# Mutations in an antibody Fv against an SMI1/KNR4 family protein

The target was an SMI1/KNR4 family protein from Acidobacteriota, possibly a single domain of it.

Target sequence: MLSDLLENKMNDGSRHFVDLPEVVFFDELYDHTEELDGAQITEFITDGVVGMWLDFEFHEHEFSVTNQFGDYWFFVKDPECPDEILFEIIEHFRQLLD

Starting Fv, numbered sequentially along each chain: VH: EVKLVESEGGLVQPGSSMKFSCTASGFSVNEYHMAWVRQVPGKGLEWVANIRGNSDSTDYLDSLKSRFIISRDNAKNILYLQMSSLKSEDTATYYCARYDLKNKTDYWGQGTTLTVSS VL: DIVMTQSQKFMSTSVGDRVSVTCKASQNIKPFLAWYQQKPGQSPKALIYSASNRYSGVPDRFTGSGSGTDFTLTINNVQSEDLAYFCQQYKSRMGTFGGGTKLEIK

All structures and outcomes described here were predicted by computation, and none was tested in the laboratory.

1. Light Met94Tyr, in CDR-L3, left the predicted interaction about the same. The methionine had grazed target loop residues Gly48 and Val49, and the tyrosine brushed only Gly48. Heavy Trp47 and light Gln88 lost their hydrogen bonds to the Gly48 backbone, and heavy Leu101 lost contact with target Asp47. The contacts did not reveal why these losses cost so little. The starting design remained the parent sequence.

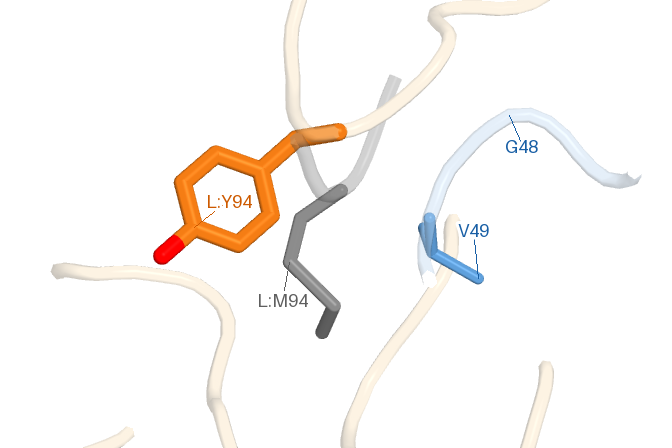
Light Met94Tyr beside target Gly48 and Val49, with the old side chain in gray, the new one in orange and target residues in blue. Dashes in these pictures mark polar contacts in a single prediction; the text counts only contacts that most of the models share.

2. Heavy Leu101Lys/light Tyr55Leu was predicted to destabilize the complex. Leu101, in CDR-H3, had rested against target Ile45, Thr46, Asp47, Gly51 and Met52. Tyr55, in CDR-L2, had touched Ile45 and hydrogen-bonded to the Thr46 backbone. The mutant could not be placed reliably on the target, so its contacts were unknown. A charge on a largely nonpolar patch and the loss of an aromatic ring were both plausible costs, but the trial could not separate them.

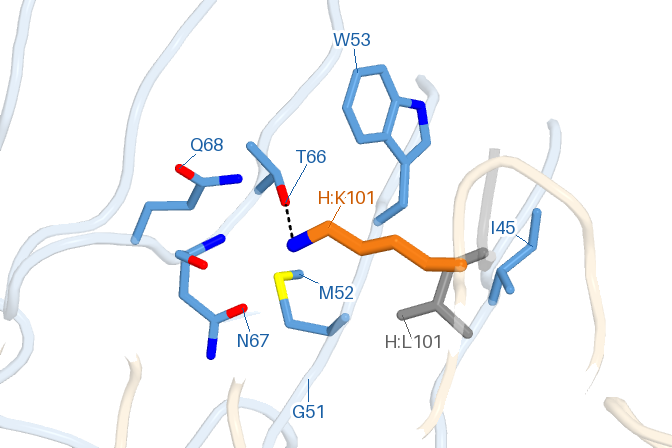
Heavy Leu101Lys with target Ile45, Gly51, Met52, Trp53 and the stretch from Thr66 to Gln68.

3. Light Tyr55Ile alone was expected to hurt, and again the binding arrangement was uncertain. Isoleucine is hydrophobic, but it has neither the flat ring that had met target Ile45 nor a hydroxyl to offer the Thr46 backbone. Nonpolar character by itself was apparently insufficient beside this strand, and the tyrosine stayed.

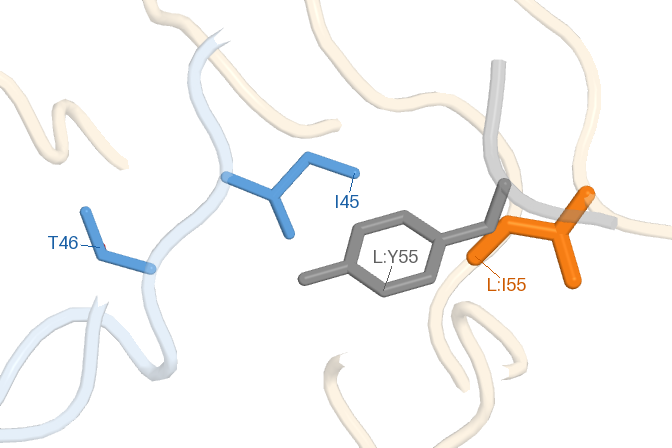
Light Tyr55Ile next to target Ile45 and Thr46.

4. With heavy Leu101Ile/light Met94Phe, the modelled interaction got weaker. No dependable structure of the complex emerged. Isoleucine branches closer to the backbone than leucine, which may have spoiled the fit between target Ile45 and Met52. The earlier tolerance of tyrosine at light 94, near target Gly48, made heavy 101 the likelier cause, although phenylalanine was not tested alone. Neither mutation was kept.

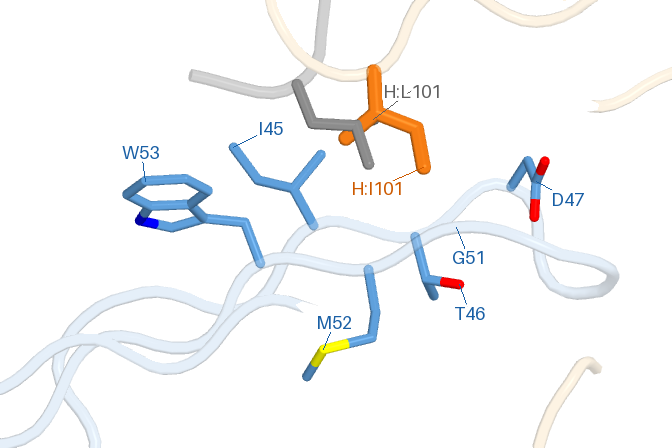
Heavy Leu101Ile among target Ile45, Thr46, Asp47, Gly51, Met52 and Trp53.

5. Heavy Tyr99Glu, in CDR-H3, was predicted to be damaging. The tyrosine had lain against Asp47 in a target loop, whereas the mutant's position on the target remained unresolved. Glutamate would have removed the ring's contact surface and brought a negative charge toward another carboxylate, and either effect could have been responsible. The parent sequence was unchanged.

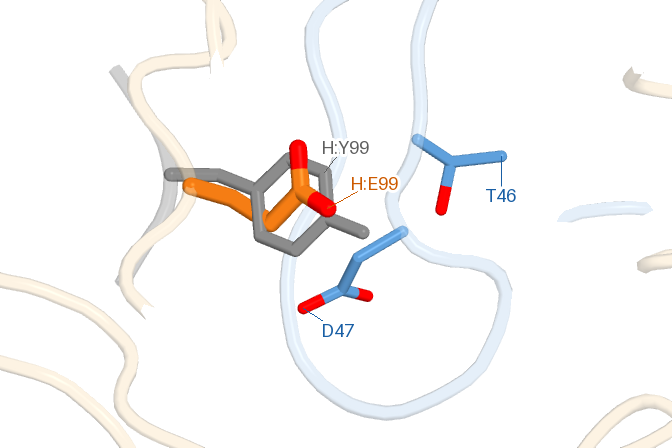
Heavy Tyr99Glu near target Thr46 and Asp47.

6. Heavy Gly53Ala, in CDR-H2, was predicted to stabilize the complex. Glycine had made only glancing contact with target Phe69, while alanine lightly touched both Gln68 and Phe69. The neighboring heavy Asn54 also gained a hydrogen bond to target Gln68. Because alanine permits fewer backbone conformations than glycine, it may have steadied the loop while adding a little contact surface. This variant became the parent sequence.

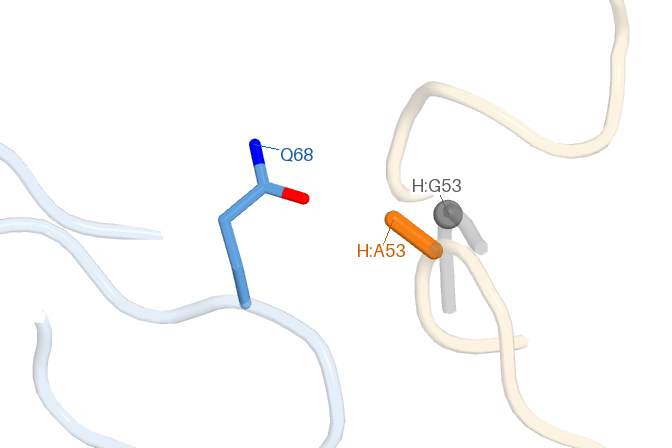
Heavy Gly53Ala beside target Gln68.

7. Heavy Leu101Tyr was expected to weaken binding. The leucine's contacts with target Ile45, Thr46, Asp47, Gly51 and Met52 gave way to a model too uncertain to interpret. A long, rigid ring was probably hard to accommodate where a compact aliphatic side chain had fitted. As a single mutation, it showed that a change here was enough to harm the prediction, and leucine was retained.

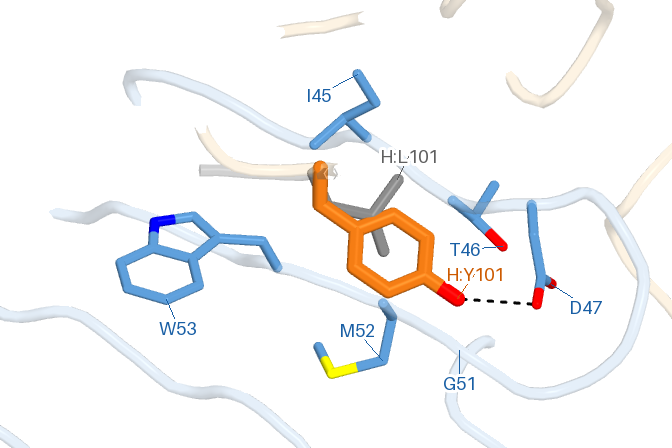
Heavy Leu101Tyr with target Ile45 to Asp47 and Gly51 to Trp53.

8. Light Tyr90Gln/Arg93Ser, both in CDR-L3, made the modelled interaction much stronger. Tyr90 had touched target Phe26, Phe44, Thr46 and Gly48. Glutamine gave up the phenylalanines, stayed against Thr46 and Gly48, and added a hydrogen bond to the Thr46 backbone. Ser93 kept the arginine's contact with target Phe25, and heavy His33 gained contact with target Val50.

A flexible amide may have suited the backbone at the end of the target strand better than a bulky ring, while serine met Phe25 without a long, charged side chain. Neither mutation was tested separately, so the credit belonged to the pair, and both entered the parent sequence.

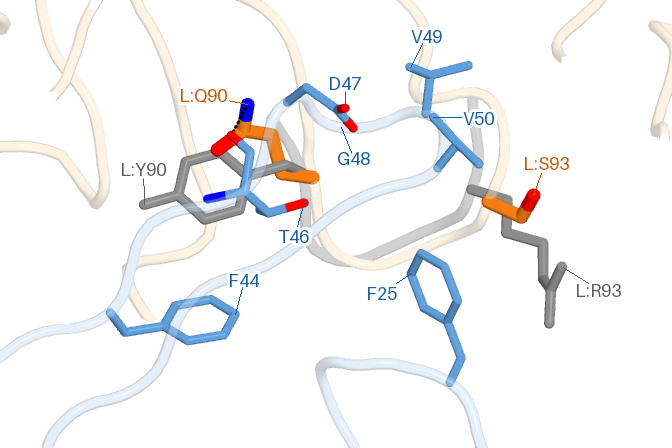
Light Tyr90Gln/Arg93Ser with target Phe25, Phe44 and the segment from Thr46 to Val50.

9. Light Pro31Ile, in CDR-L1, was predicted to be advantageous. Proline had made no persistent contact with the target, but isoleucine reached Tyr30 on a target helix. Covering part of that aromatic ring probably extended the nonpolar contact already made by light Phe32, although removing proline could also have relaxed the loop. The mutation was carried forward.

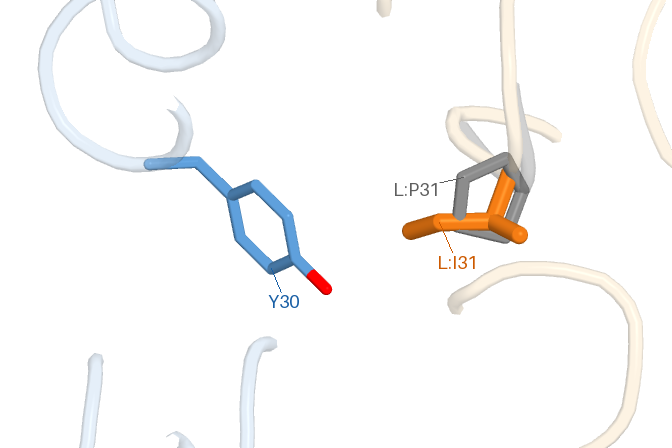
Light Pro31Ile against target Tyr30.

10. Heavy Thr105Lys, in CDR-H3, was predicted to be tolerated, with no clear gain. Neither side chain engaged the target consistently, so the added positive charge had no evident partner, acidic though the target was. A backbone hydrogen bond appeared between light Met94 and target Gly48 without shifting the outcome. The parent sequence kept its threonine.

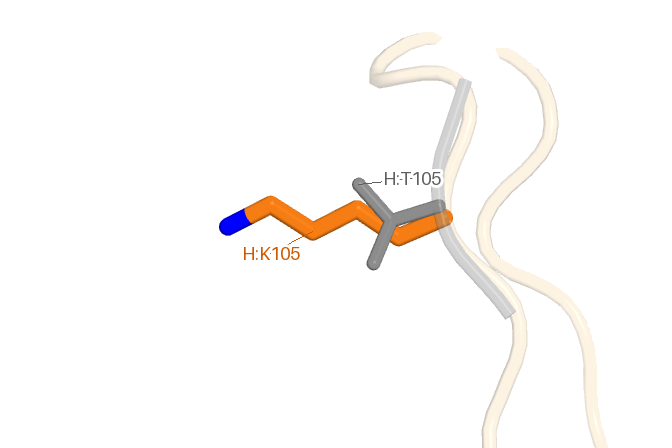
Heavy Thr105Lys, with no target residue near enough to be drawn.

11. Light Ala51Val/Tyr55Phe, in CDR-L2, made no appreciable difference to the modelled interaction. Position 51 stayed clear of the target, and phenylalanine preserved the tyrosine's contact with target Ile45. In this parent sequence, Tyr55 already lacked its earlier hydrogen bond to target Thr46. Taken with the leucine and isoleucine variants, the result suggested that the ring mattered more than the hydroxyl. The pair was not adopted.

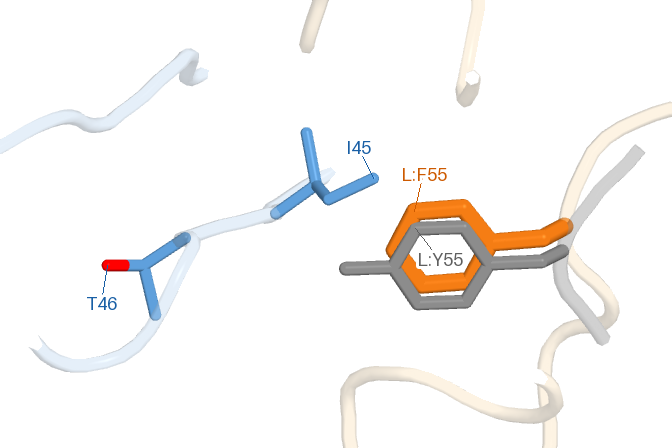
Light Tyr55Phe next to target Ile45 and Thr46.

12. Heavy Asn54Glu/Lys104Pro was predicted to destabilize the complex severely. In CDR-H2, glutamate still touched target Phe69, as asparagine had. In CDR-H3, proline abandoned the lysine's contacts with target Glu43 and Ile45. The salt bridge from heavy Lys102 to target Asp12 also disappeared, as did the heavy Ala35 contact with target Val49 and the light Gln88 hydrogen bond to target Gly48.

Proline may have distorted CDR-H3, and both mutations made the Fv more negative against an acidic partner. Their separate effects were unknown, and both were discarded.

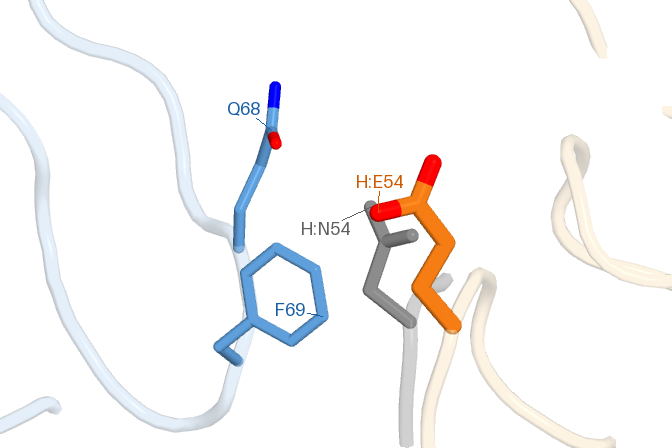
Heavy Asn54Glu near target Gln68 and Phe69.

13. Heavy Leu101Val was expected to hurt binding. Valine still met target Ile45, Thr46 and Met52 and newly touched Trp53, but it lost Asp47 and Gly51. Heavy Ala35 also parted from target Val49, while light Met94 gained a backbone hydrogen bond to Gly48. Since lysine, isoleucine and tyrosine had also appeared in poorer variants, the site seemed to favor leucine's particular length and branching. Leucine stayed.

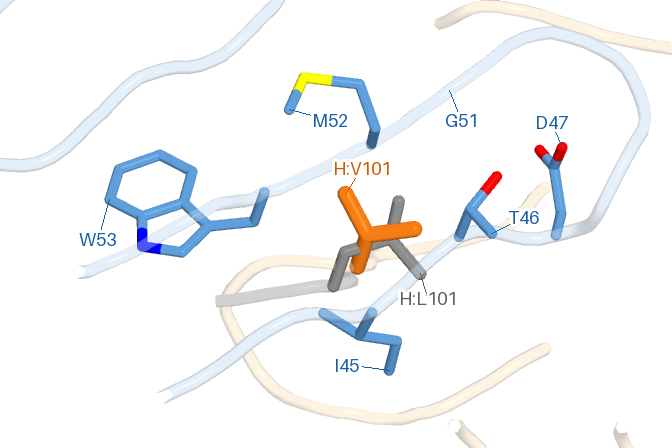
Heavy Leu101Val among target Ile45, Thr46, Asp47, Gly51, Met52 and Trp53.

14. Under light Lys30Trp/Ser92Glu, the modelled interaction became far weaker, and the Fv took up a different position. Lys30, in CDR-L1, had formed salt bridges with Asp31 and Glu34 on the target helix. Tryptophan instead lay against target Ile45, Thr46, Asp47, Val50, Gly51 and Met52, much of which heavy Leu101 had covered. Position 92, in CDR-L3, moved from grazing target Phe25 and Gly48 to grazing Phe69 and Gly70.

Losing the salt bridges and adding an acid may together have undone the original orientation, so the tryptophan's broad contacts were no sign of improvement. The parent sequence stood.

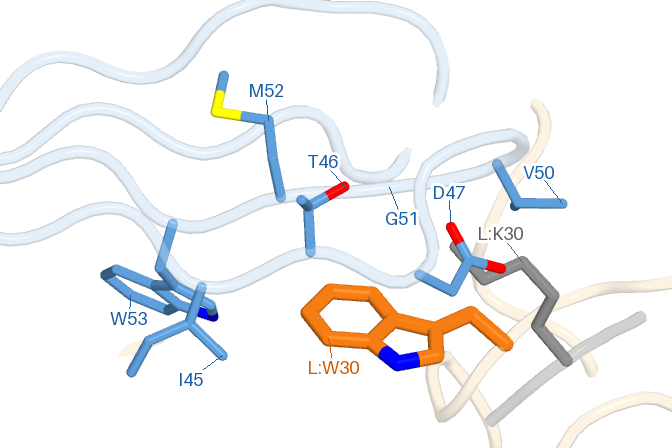
Light Lys30Trp, with the old binder laid onto the new pose, near target Ile45 to Asp47 and Val50 to Trp53.

15. Light Phe32Tyr, in CDR-L1, was predicted to be highly damaging. Tyrosine kept the ring's contacts with target Asp27, Tyr30 and Phe44 and added hydrogen bonds to Asp31 and the Asp27 backbone. Further hydrogen bonds joined heavy His33 to target Asn67 and the light Met94 backbone to target Val49. However, light Lys30 lost its salt bridge to target Glu34, and light Lys91 no longer lay closely against Asp27.

The hydroxyl may have disturbed these charged neighbors or been costly to strip of water, though the contacts did not fully explain so large a decline. Phenylalanine was retained.

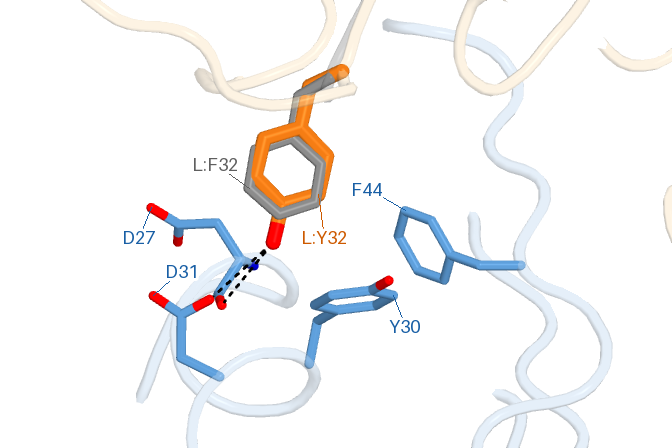
Light Phe32Tyr with target Asp27, Tyr30, Asp31 and Phe44.

The best design overall combined heavy Gly53Ala with light Pro31Ile/Tyr90Gln/Arg93Ser. It was predicted to bind far better than the starting Fv, and its interface was modelled with confidence.

Final sequence: VH: EVKLVESEGGLVQPGSSMKFSCTASGFSVNEYHMAWVRQVPGKGLEWVANIRANSDSTDYLDSLKSRFIISRDNAKNILYLQMSSLKSEDTATYYCARYDLKNKTDYWGQGTTLTVSS VL: DIVMTQSQKFMSTSVGDRVSVTCKASQNIKIFLAWYQQKPGQSPKALIYSASNRYSGVPDRFTGSGSGTDFTLTINNVQSEDLAYFCQQQKSSMGTFGGGTKLEIK

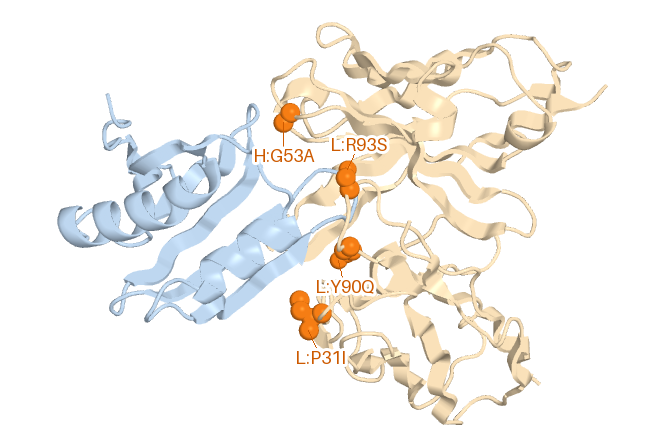
The whole final complex, with the target in pale blue, the Fv in pale orange and side chains that differ from the start as orange spheres.

The predictions favored a close fit around the target's strand and loop from Glu43 to Trp53. This called for leucine at heavy 101, tyrosine at heavy 99 against Asp47, and an aromatic ring at light 55 against Ile45. Light Tyr49, Ser50, Gln88, Gln90 and Gly95 supplied hydrogen bonds, mostly to the target backbone, while heavy His33, Ala35, Trp47, Asn50 and Arg52 surrounded target Val49 and Val50. Glutamine at light 90 was favored together with serine at light 93, as was alanine at heavy 53 near target Gln68 and Phe69.

At the target helix, the models preferred nonpolar light Ile31 and Phe32 against Tyr30, flanked by light Lys30 and Lys91 for Asp31, Glu34 and Asp27. Heavy Lys102 and Lys104 similarly faced target Asp12 and Glu43. The predictions argued against reshaping heavy 101, putting an aliphatic residue at light 55, placing an acid beside target Asp47 or adding a hydroxyl at light 32. They also disfavored the pairs that removed an interface lysine while introducing glutamate. Extra hydrogen bonds or contact surface were no guarantee of a better prediction when established interactions were lost.